Nanobody Variants Against a SUI1 Domain-Containing Protein

The target is a SUI1 domain-containing protein from Sapindales, and the sequence used may be one domain of it.

Target sequence: MVDLDVQIPSAFDPFSETKDSAPGAKGYVHLRVQQRNGKKCVTTVQGLREDFSYQKILKDLKKEFCCNGNVVQDKVMGKVLQLQGDQRMNVLNFLVKGKIVDKEQIKIHGF

Starting nanobody, numbered sequentially from 1: QVQLVESGGALVQPGGSLRLSCAASGFTINDDYLRWYRQAPGKEREWVAGMYIRYDGISYEDSVKGRFTISRDDARNTVYLQMNSLKPEDTAVYYCNVLGDDDYWGQGTQVTVSS

Here is the predicted structure of the unmutated complex.
């Protein structure tokens, strides 16, 4: 019974397309948007450098975008930022303007 | 205008230690990406260490991890590179770099590790 749907995330699964997120391939930051339970939209940010304080980054993102957000710790994917709404372009602009990530290292994924 | 002045380069024996300083003027180092680079004769300039101040990011090139430590002193507007267990292959001109609105470089300081 548990094996049928254990470890299956909700409709929100930022990792289903990311075979490049293998432990040795940390060259890219992935911006995704997905439906959550209740038809709400969530943006995820995956692949930021592990040495950064994600809480400070999240604080700035929430302030700049006037949205809710959270840091999720995944054993395989590491820390993932979650933001209310479709913030993909806002996050891209923020990361590039702040020189946190080079534009060439950012991959934006569709719906 | 932004100015960066490195100091502390010297001749040292293998296994020795040095502390490099990079003093900034014309801006306050509080939201910038601070980096140390080095260039040996006949080689390309290579990144050594970086500090992204706003988000507490600190990273090192693999060959210097555990030996070098980047730090800063806000009161002196200065970044440091503590270099321990120095090896002959660490011989280079070391450059301080600040990436803010513009990309600024110091003139470099010579480190020579030789017996």
């Amino acid at each position: 019974m548990v094996d049928l749907d254990v470890q299956i995330p909700s409709a929100f699964d930022p990792f289903s397309e990311t075979k490049d997120s293998a432990p040795g391939a940390k060259g890219y930051v992935h911006l995704r948007v997905q439906q959550r339970n209740g038809k709400k939209c969530v943006t995820t940010v995956q692949g930021l450098r592990e040495d950064f304080s994600y809480q400070k980054i999240l604080k700035d993102l929430k302030k700049e975008f006037c949205c809710n957000g959270n840091v999720v710790q995944d054993k395989v994917m590491g820390k993932v930022l979650q933001l209310q709404g479709d913030q993909r372009m806002n996050v891209l602009n923020f990361l590039v303007k702040g020189k946190i990530v080079d534009k060439e290292q950012i991959k934006i994924h569709g719906f | 205008q932004v100015q960066l002045v490195e100091s502390g380069g010297a001749l040292v024996q293998p296994g020795g230690s040095l502390r490099l300083s990079c003093a900034a003027s014309g801006f306050t180092i509080n939201d910038d990406y601070l980096r140390w680079y080095r260039q040996a004769p006949g080689k390309e300039r290579e990144w050594v260490a970086g500090m992204y101040i706003r988000y507490d990011g600190i990273s090192y090139e693999d060959s210097v991890k555990g030996r070098f430590t980047i730090s800063r002193d806000d009161a002196r507007n200065t970044v440091y590179l503590q270099m321990n267990s120095l090896k002959p292959e660490d011989t280079a001109v070391y450059y301080c770099n600040v990436l803010g609105d513009d990309d600024y470089w110091g003139q470099g300081t010579q480190v020579t590790v030789s017996s």

All structures and binding outcomes described here are computed predictions, not laboratory measurements.

1. The first variant carries two mutations, Tyr52Glu in CDR2 and Leu99Phe in CDR3. Together they are predicted to impair binding greatly relative to the parent sequence, which here is the starting nanobody. In the parent, Tyr52 lies against the target's Phe52 and Ile100, and its side chain hydrogen-bonds to the backbone of the target's Gly98. Leu99 rests on the target's Lys99. The model cannot place the variant reliably, so its new contacts are unknown. One likely factor is that glutamate has no aromatic ring to set against Phe52 and Ile100, though Leu99Phe may share the blame. The parent is unchanged.

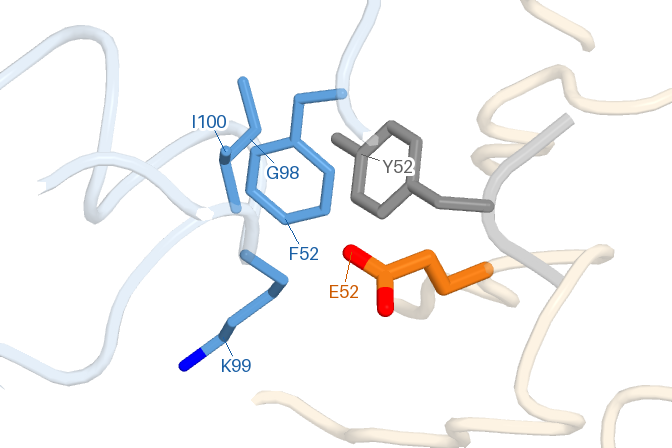
Close-up of Tyr52Glu, with the old side chain in gray, the new one in orange and the target's Phe52, Gly98, Lys99 and Ile100 in blue. These views use one predicted model apiece and draw its polar contacts as dashes; only those that persist from model to model count as bonds in the text.

2. This variant joins Tyr52Gly to Gly57Phe, both in CDR2. Binding is predicted to be greatly impaired. The parent's Tyr52 supplies the packing and the hydrogen bond described above, while Gly57 makes only slight contact with the target's Arg49, Asp51 and Phe52. No dependable pose is available for the variant. Glycine has no side chain with which to replace anything tyrosine does, which probably contributes. The effect of a bulky phenylalanine at position 57 cannot be separated from that loss. The parent stays as it was.

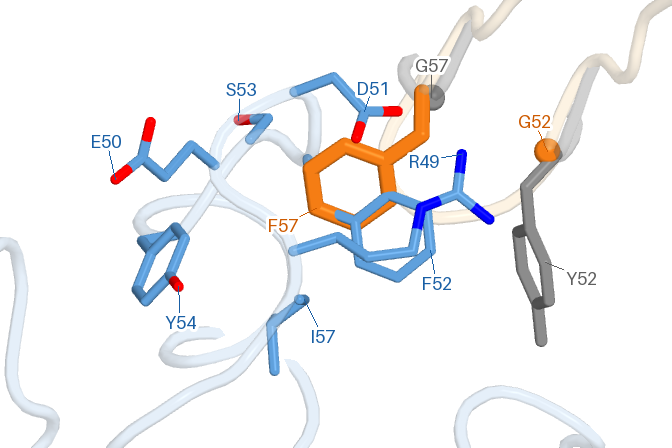
Close-up of Tyr52Gly and Gly57Phe, with the variant laid onto the parent's pose near the target's Arg49, Asp51 and Phe52.

3. Next come Arg54Lys and Asp56Tyr, again in CDR2, and the pair is predicted to impair binding by a large margin. In the parent these residues form two salt bridges of opposite sense: the binder's Arg54 pairs with the target's Asp60, and the binder's Asp56 pairs with the target's Lys56. Where the altered side chains settle is uncertain in the model. Lysine keeps the positive charge at position 54, but tyrosine has no negative charge to offer Lys56, and that loss may account for part of the result. The parent sequence is kept.

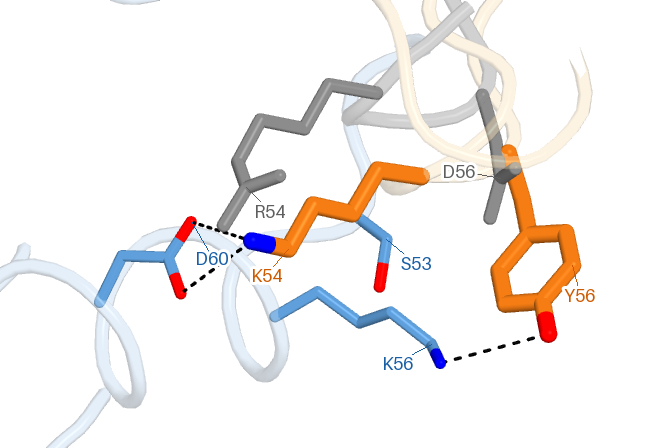
Close-up of Arg54Lys and Asp56Tyr beside the target's Ser53, Lys56 and Asp60.

4. Here Arg54Gly in CDR2 is combined with Leu99Asp in CDR3. The prediction is again a large impairment. Arg54 is the parent's partner for the target's Asp60, and Leu99 sits on the target's Lys99. The variant's pose is too uncertain to show whether Asp99 meets Lys99, a pairing that opposite charges would allow in principle. Glycine at position 54, however, cannot form a salt bridge at all, which is a plausible contributor. The two mutations were not tested separately, and neither is carried forward.

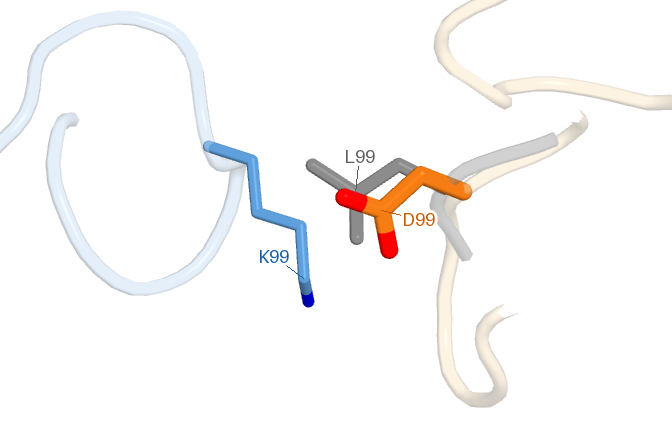
Close-up of Leu99Asp, with the variant laid onto the parent's pose near the target's Lys99.

5. Tyr52Val and Ile58Arg, both in CDR2, are predicted to impair binding greatly. Tyr52 is the aromatic residue lying on the target's Phe52 and Ile100, with a side-chain hydrogen bond to the backbone of Gly98. Ile58 contributes differently: its backbone, not its side chain, hydrogen-bonds to the target's Asp51. The model gives no trustworthy arrangement for either replacement. Valine is hydrophobic but cannot make a side-chain hydrogen bond, so it could fill at most part of tyrosine's role. What Arg58 adds to the damage is unresolved. The parent remains in place.

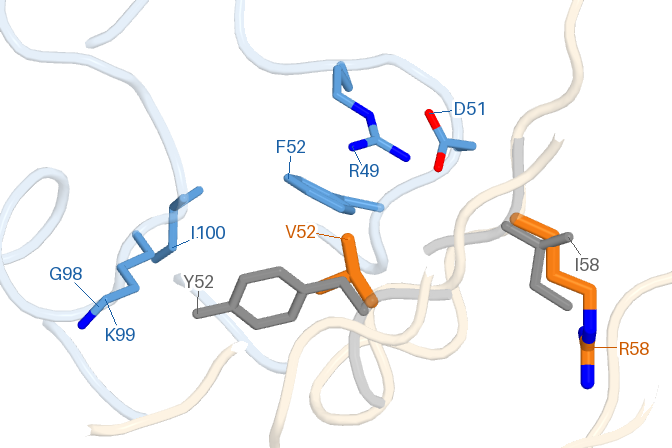
Close-up of Tyr52Val and Ile58Arg, with the variant laid onto the parent's pose near the target's Asp51, Phe52, Gly98 and Ile100.

6. Ile29Leu is a single mutation in CDR1, and it is predicted to impair binding plainly, though less severely than a large loss. Ile29 has no lasting contact with the target in the parent, and the variant's position is not modelled with confidence. Isoleucine and leucine are both hydrophobic and equal in size, differing only in where the side chain branches. The contacts therefore do not explain the result. An indirect effect on the shape of the loop is possible, but nothing here demonstrates it. Ile29 is retained.

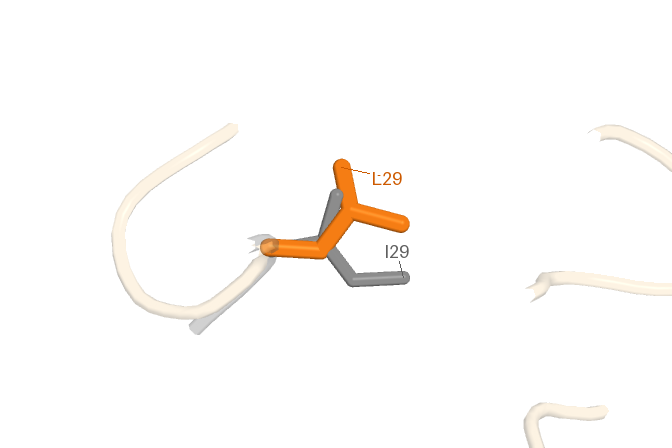
Close-up of Ile29Leu, with the variant laid onto the parent's pose and no target residue close enough to be drawn.

7. This variant returns to the two charged CDR2 positions with Arg54Ser and Asp56Glu. It is predicted to impair binding greatly. The parent's salt bridges are those already met, Arg54 with the target's Asp60 and Asp56 with the target's Lys56. Glutamate preserves the negative charge at position 56, only on a longer side chain, whereas serine is uncharged and cannot replace the salt bridge to Asp60. That missing charge is a reasonable suspect, but the uncertain pose leaves the contribution of Asp56Glu open. The parent does not change.

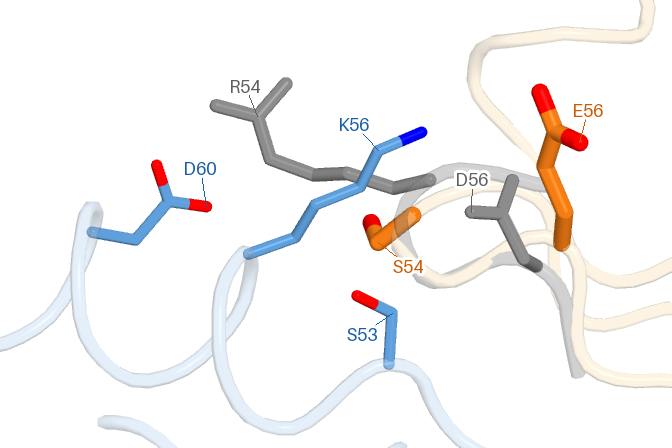
Close-up of Arg54Ser and Asp56Glu, with the variant laid onto the parent's pose near the target's Ser53, Lys56 and Asp60.

8. Leu34Val is a single mutation at the end of CDR1, and it is predicted to improve binding. Neither the old leucine nor the new valine keeps a steady contact with the target, so the gain does not come from a new interaction at this position. The binder does shift somewhat on the target in the model. Valine is slightly smaller than leucine, which might let the surrounding residues settle differently, but the contacts do not settle the question. Val34 is carried forward, and this variant becomes the new parent sequence.

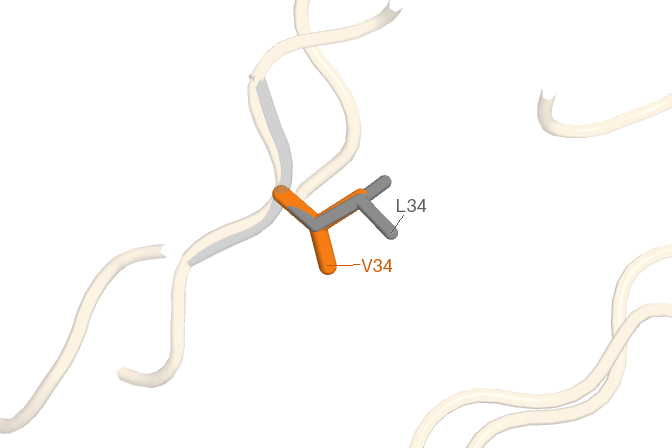
Close-up of Leu34Val, with the old binder laid onto the new pose and no target residue close enough to be drawn.

9. Asp56Gln and Ser59Tyr are made together in CDR2 of the new parent, and binding is predicted to be greatly impaired. In this parent Asp56 touches the target's Ser53 as well as Lys56, and it keeps its salt bridge to Lys56. Ser59 has only a light contact with the target's Arg49. The variant cannot be positioned with confidence. Glutamine is polar but carries no charge, so it cannot replace the salt bridge, a likely part of the loss. The much larger tyrosine at position 59 may also matter. Both mutations are dropped.

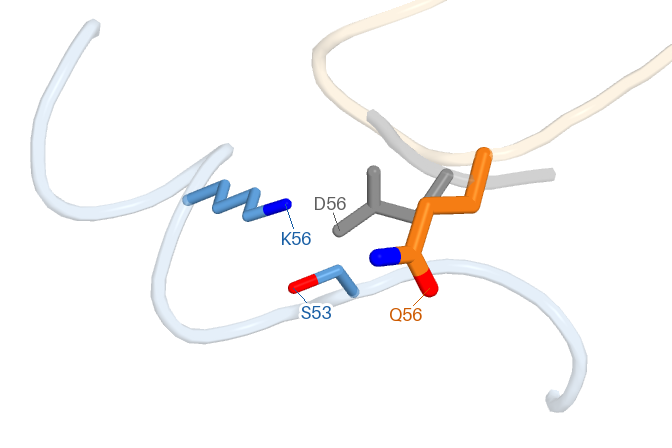
Close-up of Asp56Gln beside the target's Ser53 and Lys56.

10. Ile58Leu in CDR2 and Asp102Gly in CDR3 are combined, and the pair is predicted to improve binding. At position 58 the backbone hydrogen bond to the target's Asp51 is present before and after, as expected for a contact that does not depend on the side chain. Position 102 has no steady contact with the target in either form. The listed contacts therefore offer no explanation for the gain, and the credit cannot be divided between the two mutations. Both are carried forward, giving a parent with Val34, Leu58 and Gly102.

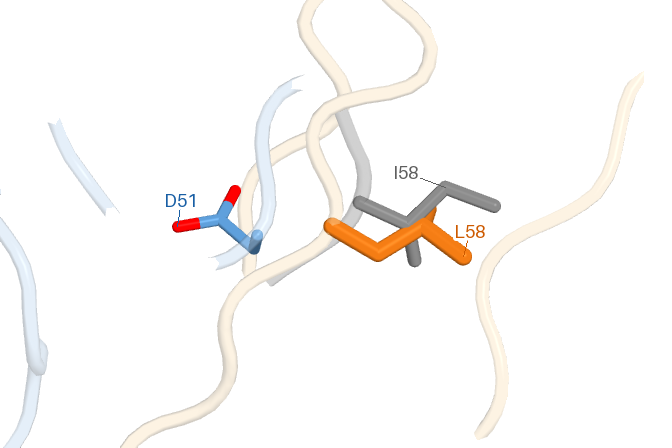
Close-up of Ile58Leu beside the target's Asp51.

11. Asp32Ala in CDR1 is paired with Leu99Tyr in CDR3. This variant is predicted to improve binding. Residue 32 makes no steady contact with the target as either aspartate or alanine. Residue 99 rests on the target's Lys99 in both forms, but tyrosine offers a larger, aromatic surface to the long lysine side chain. That may help, although the pairing leaves open a contribution from the removal of Asp32's negative charge. Ala32 and Tyr99 both join the parent sequence.

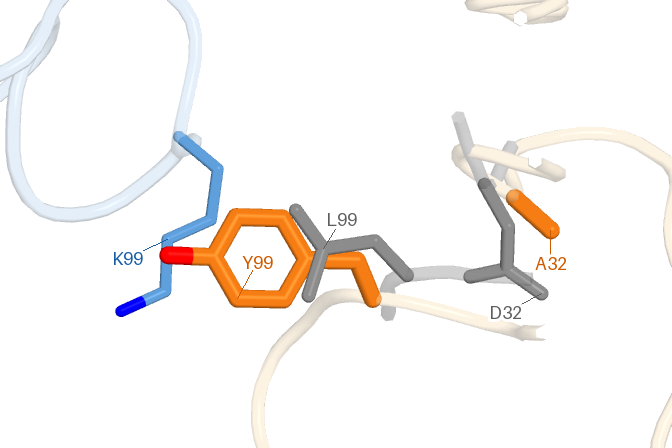
Close-up of Asp32Ala and Leu99Tyr near the target's Lys99.

12. Tyr33Leu, a single mutation in CDR1, is predicted to impair binding greatly. In the current parent, Tyr33 makes only light contact with the target's Arg49 and Lys99, although in the starting nanobody it was hydrogen-bonded to Arg49. The new Leu33 packs against the target's Phe15 instead. A fresh hydrophobic contact thus does not rescue the variant. Leucine lacks tyrosine's ring and its ability to hydrogen-bond, which may be relevant, but such modest contacts in the parent do not fully account for so large a loss. Tyr33 stays.

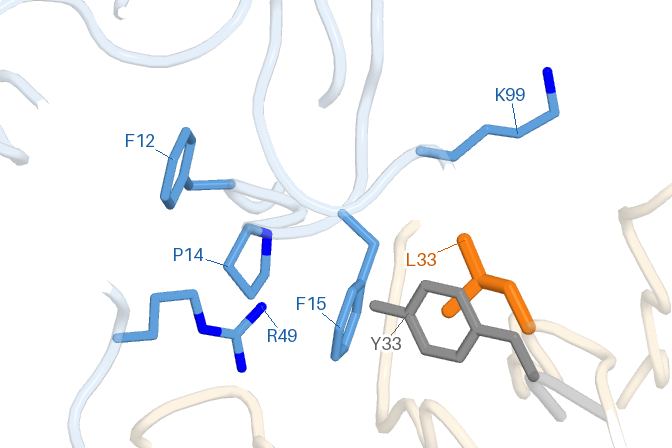
Close-up of Tyr33Leu near the target's Phe15, Arg49 and Lys99.

13. Leu58Ala in CDR2 and Gly100Leu in CDR3 are together predicted to impair binding greatly. The backbone hydrogen bond from residue 58 to the target's Asp51 survives, so its loss is not the cause. Gly100 touched the target's Lys99 only lightly, and Leu100 has no steady contact. The larger changes lie elsewhere, as the binder shifts: Ser59 loses its hydrogen bond to the target's Arg49, Tyr99 comes off Lys99, and the binder's Arg72 moves near the target's Lys56. Repulsion between those two positive charges may add to the loss. Neither mutation is kept.

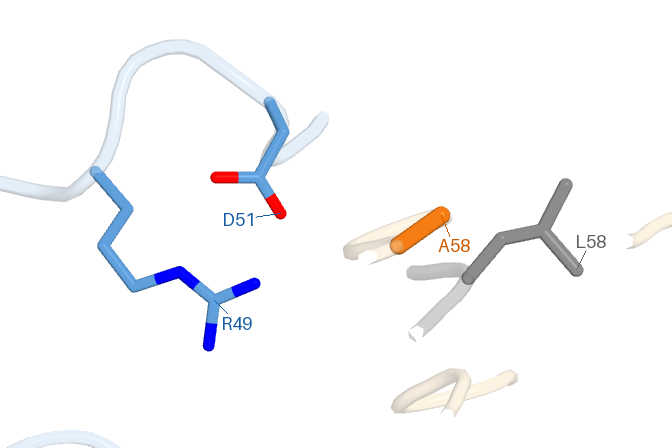
Close-up of Leu58Ala near the target's Arg49 and Asp51.

14. Ile53Leu in CDR2 is tested with Tyr99Leu in CDR3, and the prediction is a large impairment. Residue 53 has no steady target contact before or after. Tyr99 sits on the target's Lys99, but Leu99 does not in this shifted pose. Asp56 also loses its contact with the target's Ser53, and Ser59 its hydrogen bond to Arg49. The lost contacts probably contribute together. Leucine at position 99 did rest on Lys99 in earlier parents, so it is not inherently unable to do so. The parent keeps Ile53 and Tyr99.

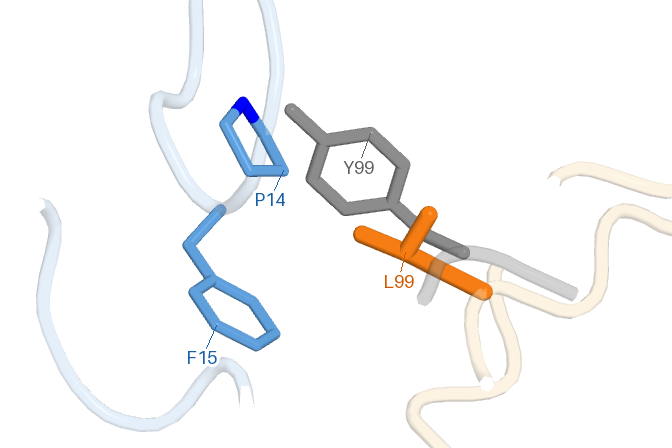
Close-up of Tyr99Leu, with the old binder laid onto the new pose near the target's Pro14 and Phe15.

15. The CDR2 mutations Tyr55Trp and Asp56Val are predicted to impair binding by a large margin. Tyr55 is the busiest contact residue in the parent. It packs against the target's Lys56, Ile57, Asp60 and Ile100, hydrogen-bonds to Asp60, and shares a backbone-to-backbone hydrogen bond with Ser53. Asp56 adds its salt bridge to Lys56. The variant's pose is unreliable. Tryptophan is still aromatic, but valine has no charge with which to pair with Lys56, which may explain part of the loss. The effect of the larger ring remains unknown, and the parent is unchanged.

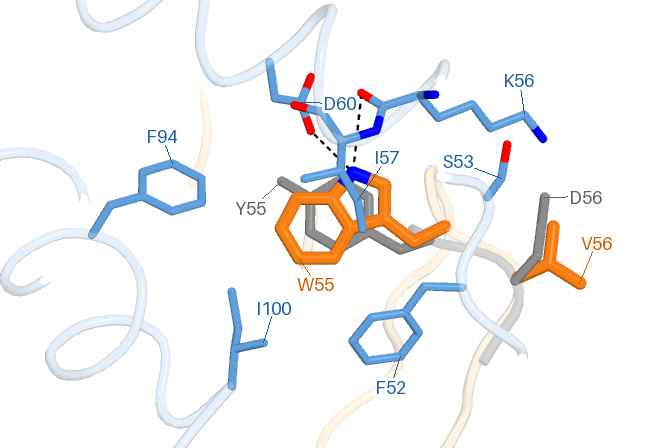
Close-up of Tyr55Trp and Asp56Val near the target's Ser53, Lys56, Ile57, Asp60 and Ile100.

16. Tyr52Arg and Arg54Phe effectively trade an aromatic residue for a charged one, and the reverse, within CDR2. Binding is predicted to be greatly impaired. The parent has Tyr52 against the target's Phe52 and Ile100, and Arg54 paired with the target's Asp60. No firm pose emerges for the variant. Having both kinds of side chain present is evidently not enough in this prediction. Phenylalanine at position 54 cannot form the salt bridge to Asp60, a probable contributor. The parent sequence keeps its original order.

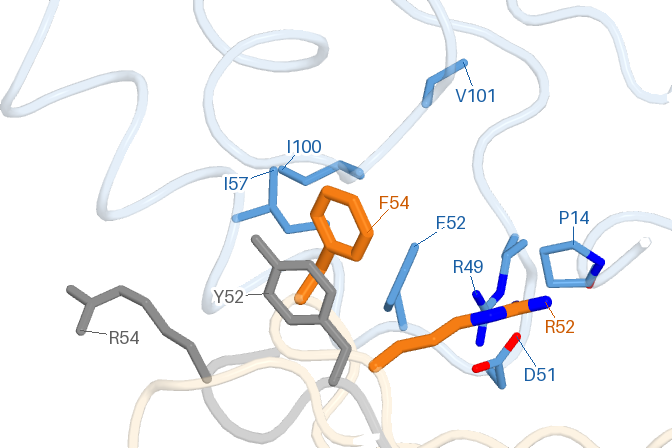
Close-up of Tyr52Arg and Arg54Phe, with the variant laid onto the parent's pose near the target's Phe52, Ile57 and Ile100.

17. Tyr55Gln and Leu58Pro, both in CDR2, are predicted to impair binding greatly. The parent's Tyr55 combines broad packing with a hydrogen bond to the target's Asp60, and Leu58 provides a backbone hydrogen bond to Asp51. The model does not settle on a clear position for the variant. Glutamine can still hydrogen-bond but has no aromatic ring, so much of the packing would probably be lost. Proline may disturb the backbone at position 58, yet the two effects cannot be told apart. Neither mutation is adopted.

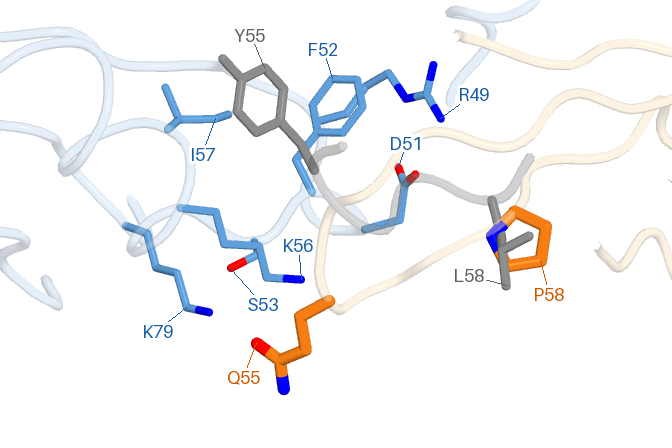
Close-up of Tyr55Gln and Leu58Pro, with the variant laid onto the parent's pose near the target's Asp51, Ser53, Lys56 and Ile57.

18. Tyr55Arg is combined with Leu58Gly in CDR2, and the pair is predicted to impair binding greatly. The parent contacts at stake are the same: Tyr55 against Lys56, Ile57, Asp60 and Ile100 of the target, and the backbone of Leu58 with Asp51. Once more the variant's placement is uncertain. Arginine could in principle attract Asp60, but it lacks the aromatic ring and brings a positive charge close to the target's Lys56, which may be unfavorable. Leu58Gly could also contribute. The parent sequence stands.

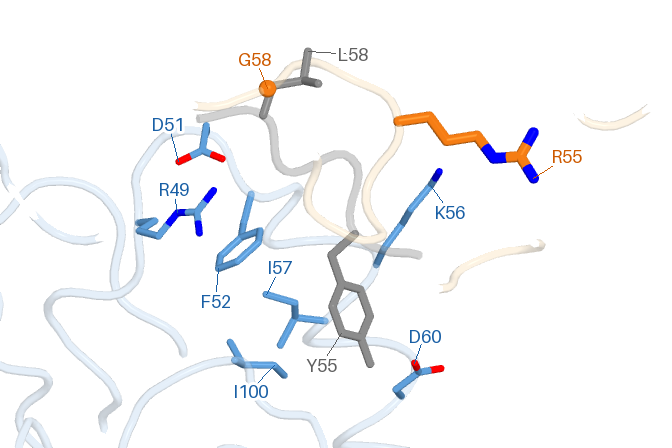
Close-up of Tyr55Arg and Leu58Gly, with the variant laid onto the parent's pose near the target's Asp51, Lys56, Ile57, Asp60 and Ile100.

The overall best is therefore the variant from paragraph 11, which differs from the starting nanobody by Asp32Ala, Leu34Val, Ile58Leu, Leu99Tyr and Asp102Gly. It is predicted to improve binding greatly over the start, and its interface is modelled with confidence.

Final sequence: QVQLVESGGALVQPGGSLRLSCAASGFTINDAYVRWYRQAPGKEREWVAGMYIRYDGLSYEDSVKGRFTISRDDARNTVYLQMNSLKPEDTAVYYCNVYGDGDYWGQGTQVTVSS

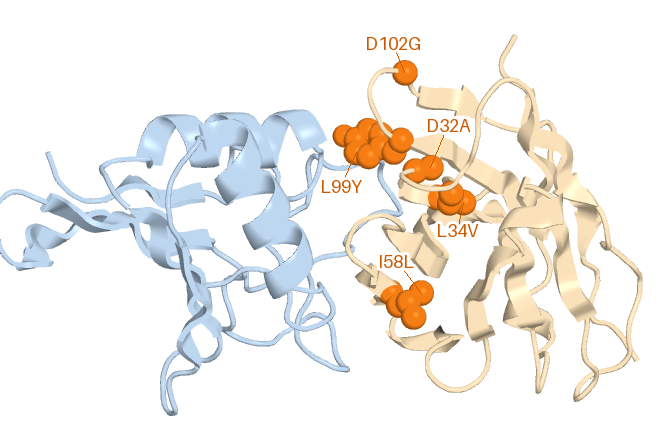
The whole final complex, with the target in pale blue, the binder in pale orange and the side chains that differ from the start as orange spheres.

What this target wants from a binder, as far as these predictions show, is a CDR2 that combines aromatic side chains with charges of the right sign. The predictions favor tyrosine at position 52, against the target's Phe52 and Ile100, and at position 55, against Lys56, Ile57, Asp60 and Ile100. They favor arginine at position 54, facing Asp60, and aspartate at position 56, facing Lys56. Every replacement tried at these four positions fared much worse, but always alongside a second mutation, so the evidence for each position alone is suggestive only.

Around this core, position 58 contributes through its backbone. Leucine is the favored residue there, although it arrived together with Asp102Gly. Serine at position 59 can hydrogen-bond to Arg49, and tyrosine at position 99 can lie on Lys99, though its benefit is not isolated from that of Asp32Ala. In CDR1 the evidence is cleaner, because single mutations favor Tyr33 over leucine, Ile29 over leucine and Val34 over leucine, even where contacts do not explain why.

The predictions advise against removing or neutralizing the charges at positions 54 and 56, and against giving up the aromatic rings at positions 52 and 55. They also counsel caution with bulkier residues at Gly57, Ser59 and Gly100, each tried only within a pair. Finally, a residue that does not touch the target can still matter, so it deserves testing rather than neglect.